# Side-chain swaps in a minibinder against a CRM domain

An isoleucine on a β-strand stood out at this site, a hydrophobic side chain among arginines and histidines. The target was a CRM domain-containing protein from Pseudomonadota, and the binder had 63 residues.

Target sequence: MLDAKHRQALRGQAHALKPVVIIGAHGITDGVLAELEVAIHAHELVKVRLPQVSHDERDAMIKTLSTASHADVVGHIGRVLILYRPRPAAAPKR

Starting binder: SNEEEIEELIQERMEALLDKYMKEYIRENGLSGLGDVPDDVFEKTAAEVEVIVEAQVAKEFSQ

Structure prediction before any mutation:
């Protein structure tokens, strides 16, 4: 669960980031989701660039991406979506 | 395409205008940065900026 204060802080951290996942005209494919998984696992906080679609379609895509990636939506600025999924606390490897 | 170029322009202008408004808010309220901006203020400002920029660009490209 992402509360408002945590989301505010994450927005600050995301400000200087560039999108690392770009979704093209084919939309949310299995390949896109695999790419997103790699990125979010590596970075925890990522920007995703969405395709040129209606505002309603954009809202639907945001929900789909959040659900499929199990990530919280920090927010979006136009076509740039900010997602956050922290890695589980690492247990020492023994 | 022209549509992709227009959308890129809209995105660039939205980010610049939003950055300007947020810097003004941060300064006026003595905040440390974007992480201290209330969520509702940011969301409302971002939504307003999108409307403003989309309307501006639409006028530019209608004539």
């Amino acid at each position: 669960m992402l509360d408002a204060k945590h989301r505010q802080a994450l927005r600050g951290q995301a400000h200087a980031l560039k999108p690392v996942v770009i979704i093209g005209a084919h939309g949310i494919t299995d390949g896109v989701l695999a790419e997103l998984e790699v990125a979010i696992h590596a970075h925890e906080l990522v920007k995703v660039r969405l395709p040129q679609v209606s505002h309603d379609e954009r809202d639907a895509m945001i929900k789909t991406l959040s659900t499929a990636s199990h990530a919280d939506v920090v927010g979006h600025i136009g076509r740039v979506l900010i997602l956050y999924r922290p890695r589980p606390a690492a247990a020492p490897k023994r | 395409s022209n549509e992709e170029e227009i959308e890129e322009l809209i995105q660039e202008r939205m980010e610049a205008l939003l950055d300007k408004y947020m810097k003004e808010y941060i300064r006026e309220n003595g905040l440390s940065g974007l992480g201290d901006v209330p969520d509702d203020v940011f969301e409302k400002t971002a939504a307003e900026v999108e409307v403003i920029v989309e309307a501006q660009v639409a006028k530019e490209f209608s004539q």

That isoleucine was the target's I77. The binder lay against it, with helix 1 reaching toward target R49 and R79, and helix 2 running from target R7 and R11 to H55 and R58. All structures and outcomes here were model predictions, untested by experiment. Each step made one or two swaps in the reference, the best binder up to that point.

## Step 1: Q11→L and P38→Q

Q11→L with P38→Q reduced predicted binding. Binder Q11, in helix 1, had hydrogen-bonded to the target backbone at I77 and R79, which leucine's side chain cannot do. P38, in the loop, had only grazed the target. The model could not place the variant reliably, so the lost bonds were only a possible cause.

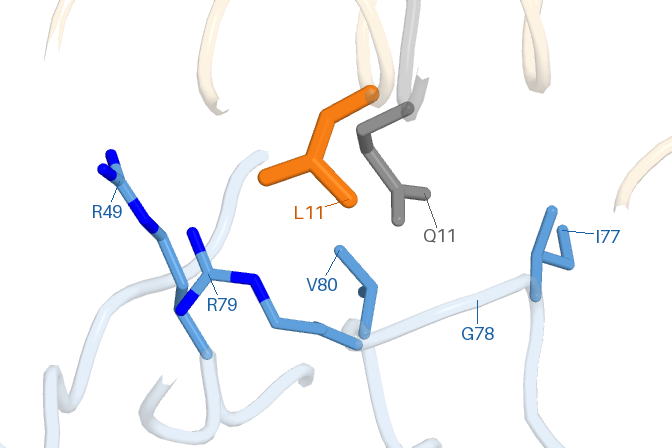
Q11→L near target I77, R79 and V80, with the old side chain gray, the new one orange and target residues blue. In every panel, a dashed line is a polar contact in that particular model; the text counts only contacts that most of the models share.

## Step 2: Q11→H and E50→Y

Together, Q11→H and E50→Y made a poorer predicted binder. Histidine can hydrogen-bond, but with a different geometry from glutamine. Tyrosine removed the charge of E50, in helix 2, which had paired with target R58 and hydrogen-bonded to H55. No dependable pose emerged.

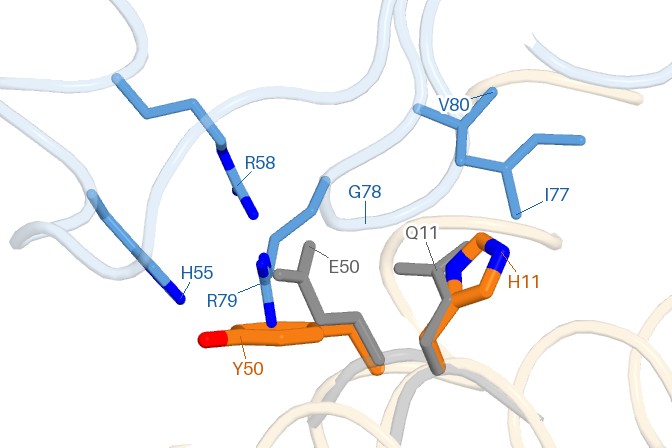
Q11→H and E50→Y, laid onto the reference pose, near target H55, R58, I77 and R79.

## Step 3: F42→W

F42→W brought a large predicted gain. The phenylalanine in helix 2 had rested against target R11 and I77. Tryptophan kept both and also reached Q8 and G75, although binder M14 lost touch with target G78. The broader ring probably covered this patch more fully. This variant became the reference.

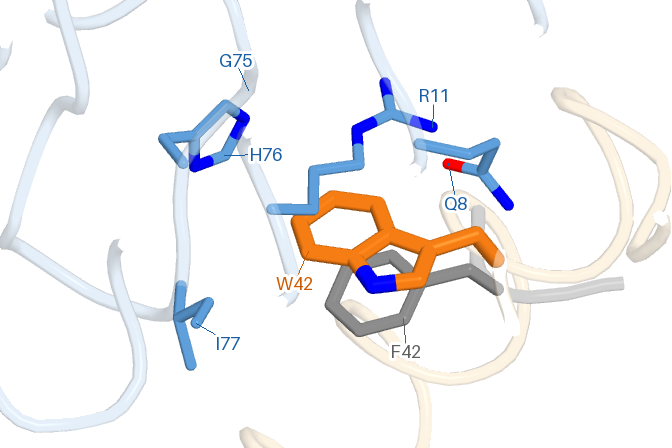
F42→W among target Q8, R11, G75, H76 and I77.

## Step 4: E12→P and D36→S

E12→P with D36→S was predicted to impair binding severely. Serine gave up the salt bridge from the binder's loop to target K5. Binder position 12 had no lasting target contact before or after, but proline lacks a backbone NH and may have distorted helix 1.

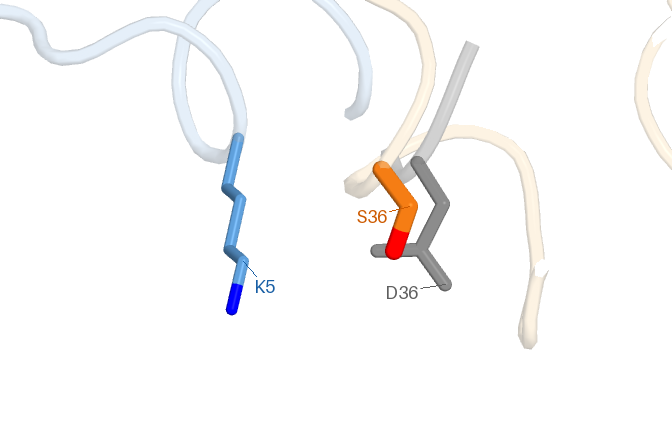
D36→S beside target K5.

## Step 5: E7→K and D19→N

With E7→K and D19→N, both in helix 1, the binder was less likely to bind, by the model. Lysine lay against target Q52 but forfeited the salt bridge to R79, and asparagine did not keep the contact with target H15. Removing acids may have suited this basic surface poorly.

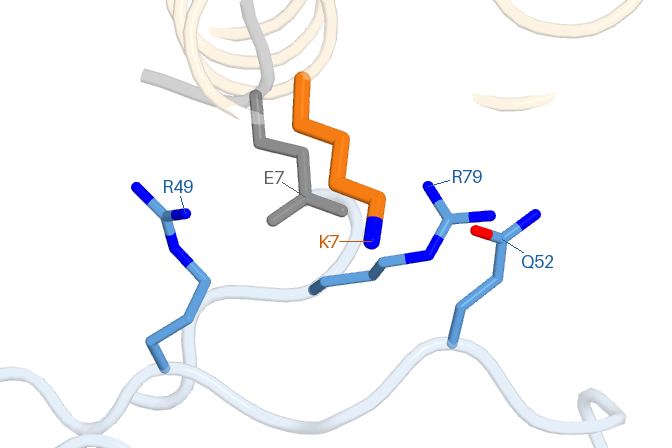
E7→K near target R49, Q52 and R79.

## Step 6: L18→F and D39→E

L18→F and D39→E improved predicted binding. Phenylalanine, in helix 1, sat on target I77 as leucine had. Glutamate, in helix 2, kept the salt bridges to target R7 and R11, and its longer chain also lay against A4, R7 and Q8. Binder W42 reached target I82 and binder D19 hydrogen-bonded to target H15, while binder E7 lost its bridge to R79. Neither swap could be credited alone, and both entered the reference.

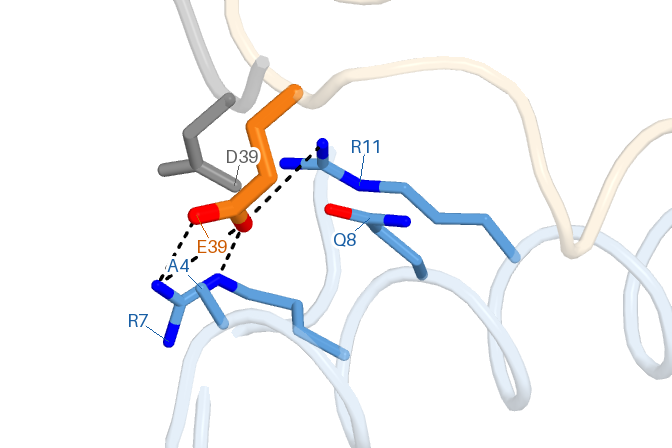
D39→E beside target A4, R7, Q8 and R11.

## Step 7: E8→I and E50→Y

A large predicted loss followed E8→I and E50→Y. Binder position 8 only brushed target R49 and R79, before and after. Tyrosine lay against target H55 and G78 but lost the H55 hydrogen bond and the R58 salt bridge. Packing may have been a poor substitute for these polar interactions.

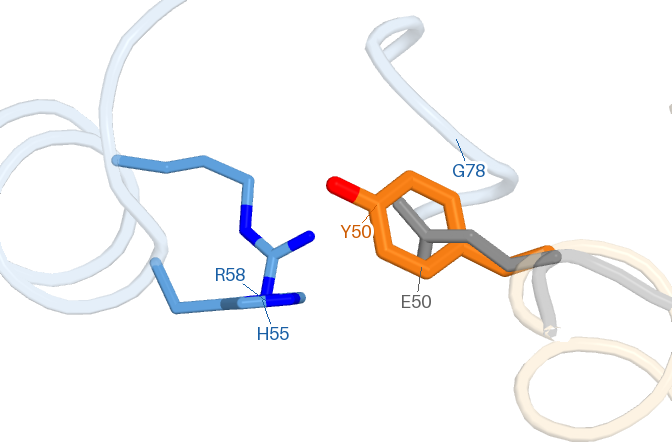
E50→Y near target H55, R58 and G78.

## Step 8: Q11→W and E39→Q

Q11→W with E39→Q gave a much poorer predicted binder, whose position on the target was uncertain. A bulky ring replaced the amide that had bonded to the target backbone. Glutamine at binder position 39 kept glutamate's size but lacked the charge for target R7 and R11. Either could have been responsible.

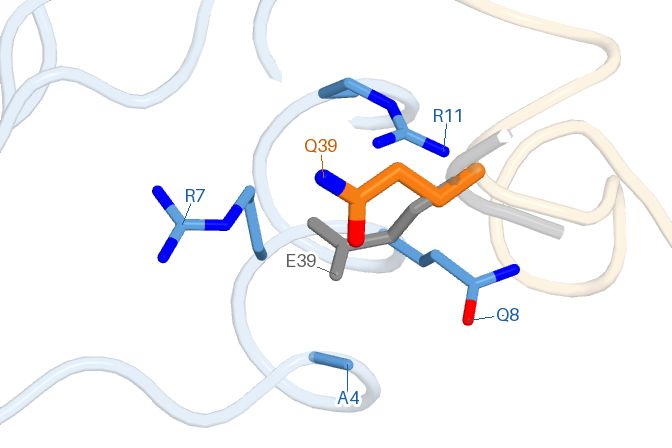
E39→Q near target A4, R7, Q8 and R11.

## Step 9: Q11→D and L34→E

Predicted binding was reduced by Q11→D and L34→E. Aspartate formed salt bridges with target R49 and R79 but lost the backbone hydrogen bonds, having no side-chain donor. In the loop, glutamate traded packing on target H15 for a hydrogen bond to it and a contact with G12. The new polar contacts apparently did not repay what was lost.

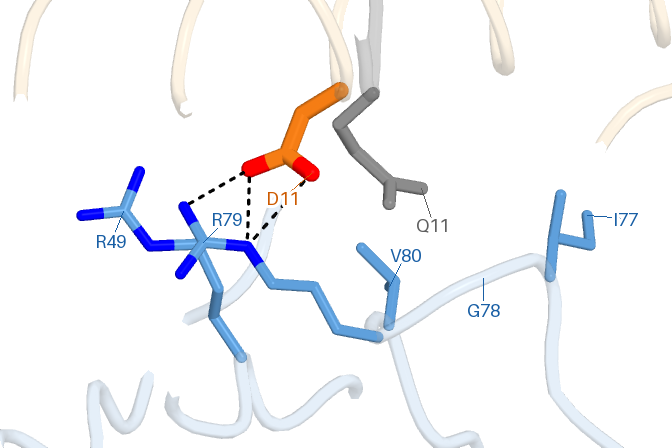
Q11→D among target R49, I77, R79 and V80.

## Step 10: E15→A and P38→V

E15→A and P38→V left the binder far less likely to bind, by the model, and without a trustworthy pose. Binder E15 had only skimmed target I77 and V80, and binder P38 target Q8, so the contacts did not explain the result. Proline may have helped shape the loop.

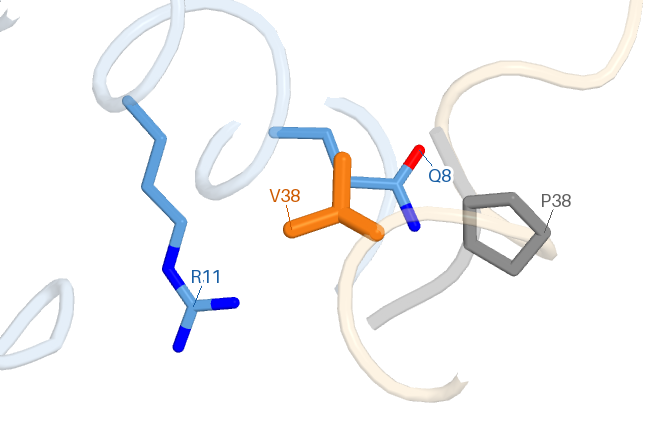
P38→V near target Q8 and R11.

## Step 11: W42→E

W42→E caused a large predicted loss. Tryptophan had covered target R11, G75, H76, I77 and I82. The binder now adopted a different pose, with the glutamate bridging to target R49 and R79. This suggested that the ring had anchored the original arrangement.

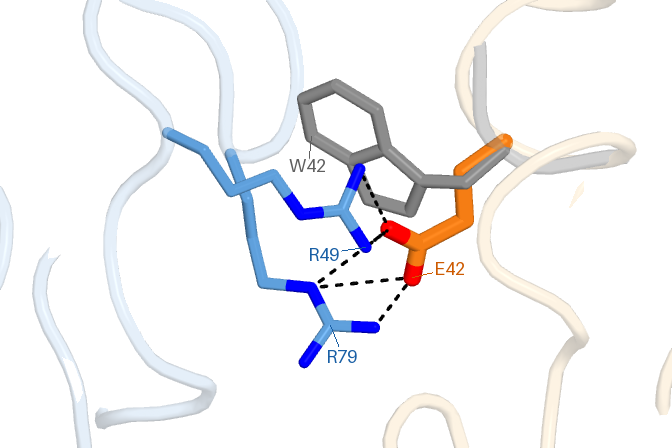
W42→E near target R49 and R79, with the old binder laid onto the new pose.

## Step 12: E15→L and E54→P

E15→L with E54→P produced a better predicted binder. Leucine, in helix 1, settled onto target I77, which glutamate had hardly reached, and binder F18 gained contact with target H15. Proline, in helix 2, gave up a faint contact with target H55. Hydrophobic cover for I77 was a plausible reason, though the swaps were not separated. Both were carried forward.

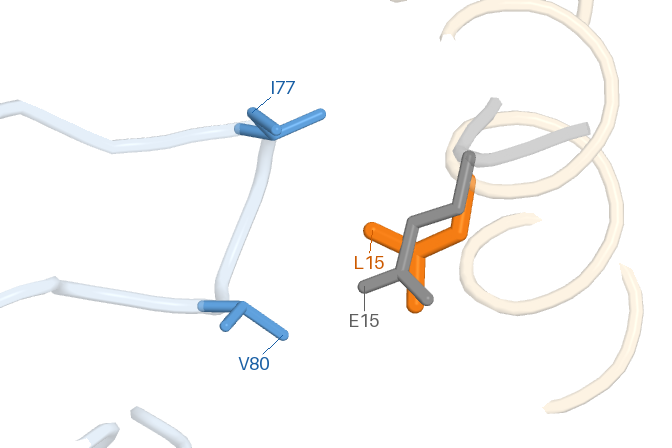
E15→L beside target I77 and V80.

## Step 13: D19→K and W42→F

D19→K and W42→F sharply reduced predicted binding. Lysine still touched target H15 but lost the hydrogen bond. Phenylalanine kept target R11 and I77 while letting go of G75, H76 and I82. The smaller ring probably contributed, since this reversed the lone swap of step 3.

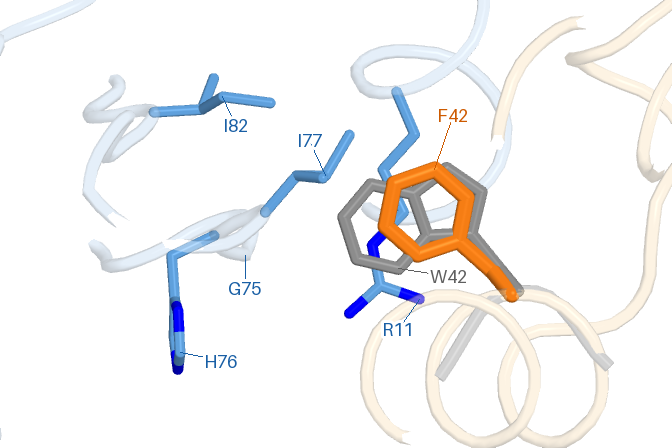
W42→F among target R11, G75, H76, I77 and I82.

## Step 14: E39→L

E39→L was predicted to impair binding. Leucine lay against target A4, R7, Q8 and R11, but the salt bridges to both arginines vanished. With the packing largely preserved, this single swap pointed to the value of the negative charge.

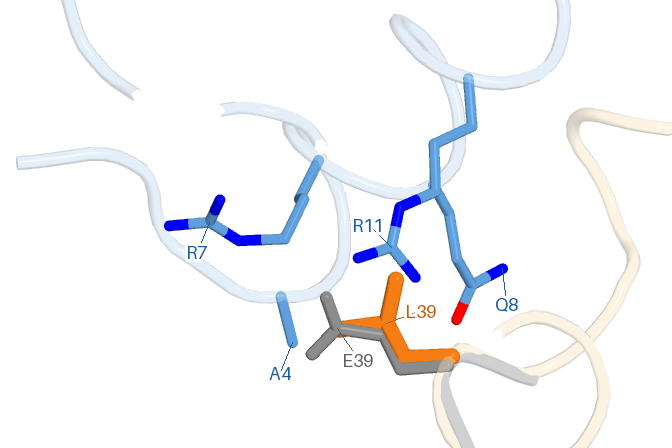
E39→L beside target A4, R7, Q8 and R11.

## Step 15: L15→D and E43→R

The pair L15→D and E43→R made a far poorer predicted binder. The short, charged aspartate scarcely reached target I77. In helix 2, E43 had formed a salt bridge with target R11, where arginine now brought two positive charges together. Lost packing and repulsion could both have mattered.

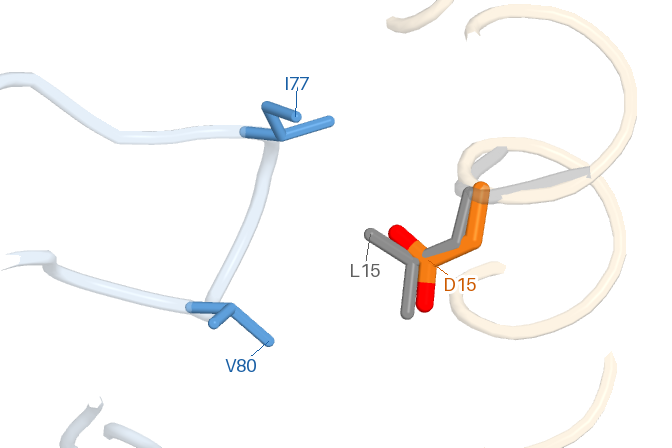
L15→D near target I77 and V80.

## Step 16: F18→Y and E43→D

F18→Y with E43→D led to a large predicted loss. Tyrosine stayed on target H15 and I77 and added a hydrogen bond to R11. Aspartate kept the R11 salt bridge but no longer lay against that residue. Binder E7, Q11 and E39 also shed contacts, hinting at a shifted fit, but the size of the loss was hard to explain.

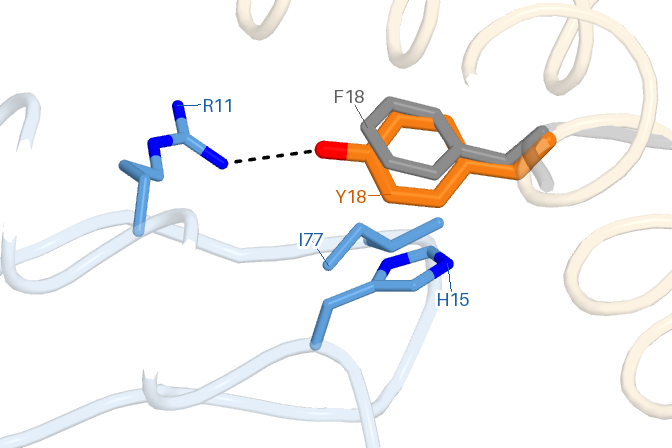
F18→Y among target R11, H15 and I77.

## Step 17: Q11→K and E43→K

After Q11→K and E43→K, predicted binding was greatly reduced. One lysine replaced the amide bonded to the target backbone, and the other replaced an acidic partner of target R11. Repulsion from nearby arginines was plausible, but the model offered no reliable pose to show it.

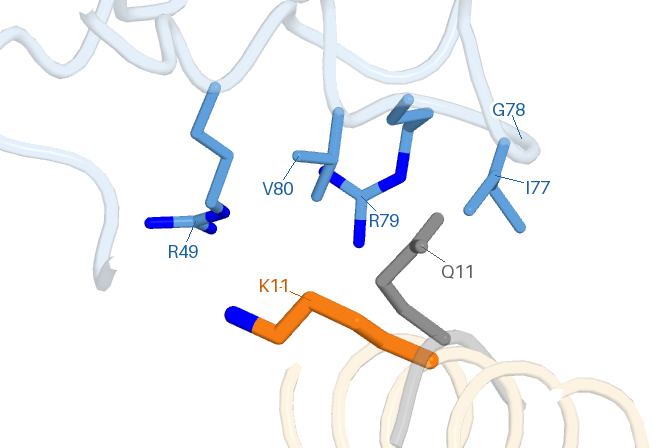
Q11→K, laid onto the reference pose, near target R49, I77, R79 and V80.

## Step 18: V37→Q

V37→Q made the binder much less likely to bind, by the model. This loop residue went from grazing target Q8 to making a backbone hydrogen bond with it, so the contacts did not account for the result. Valine may have supported the binder's own fold.

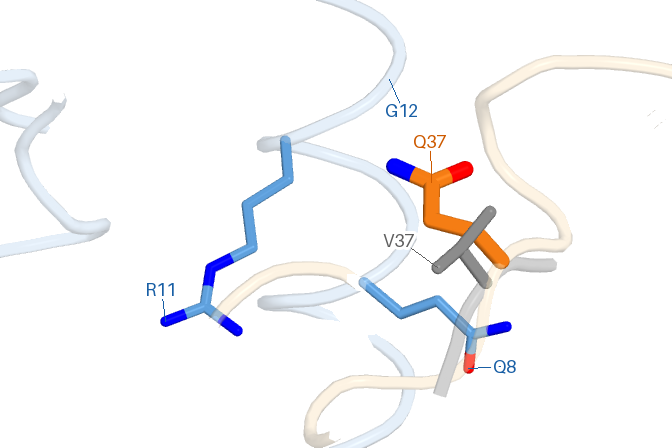
V37→Q near target Q8, R11 and G12.

## Step 19: E8→L and E50→Y

E8→L and E50→Y were predicted to impair binding heavily, and the pose was uncertain. In this reference, binder E8 had formed salt bridges with target R49 and R79, and binder E50 with R58. As in step 7, removing both acids probably left those arginines poorly matched.

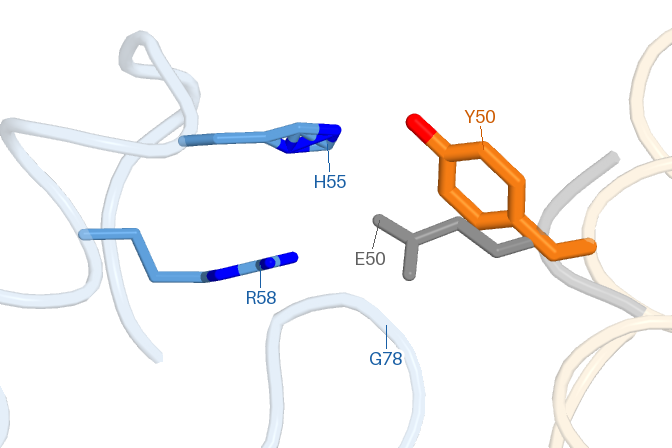
E50→Y near target H55, R58 and G78.

## The final design

The best design was the reference from step 12, carrying E15→L, L18→F, D39→E, F42→W and E54→P. It was a far better predicted binder than the start, and its interface was modelled with confidence.

Final binder: SNEEEIEELIQERMLALFDKYMKEYIRENGLSGLGDVPEDVWEKTAAEVEVIVPAQVAKEFSQ

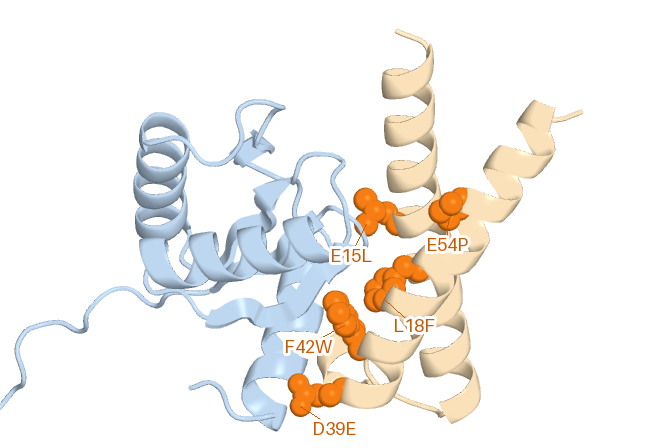
The final complex, with the target pale blue, the binder pale orange and the side chains that differ from the start as orange spheres.

## What the target wanted

The predictions favored a hydrophobic center on target I77. The clearest case was tryptophan at binder position 42, where phenylalanine and glutamate both did much worse. Binder L15 and F18 joined it, though each arrived with a second swap. Beside them, binder Q11 hydrogen-bonded to the target backbone. Every replacement accompanied a predicted loss, although none was tried alone.

Around this center, the predictions favored acids: binder E39 for target R7 and R11, E43 for target R11, E8 for R49 and R79, E50 for H55 and R58, and D19 for target H15. Only at position 39 was removal of the charge tested by itself.

The predictions argued against positive or hydrophobic replacements for these acids, charges in the hydrophobic center, proline at binder position 12 and changes to the loop, although most of that evidence came from paired swaps. An added hydrogen bond or salt bridge was no assurance of a predicted gain.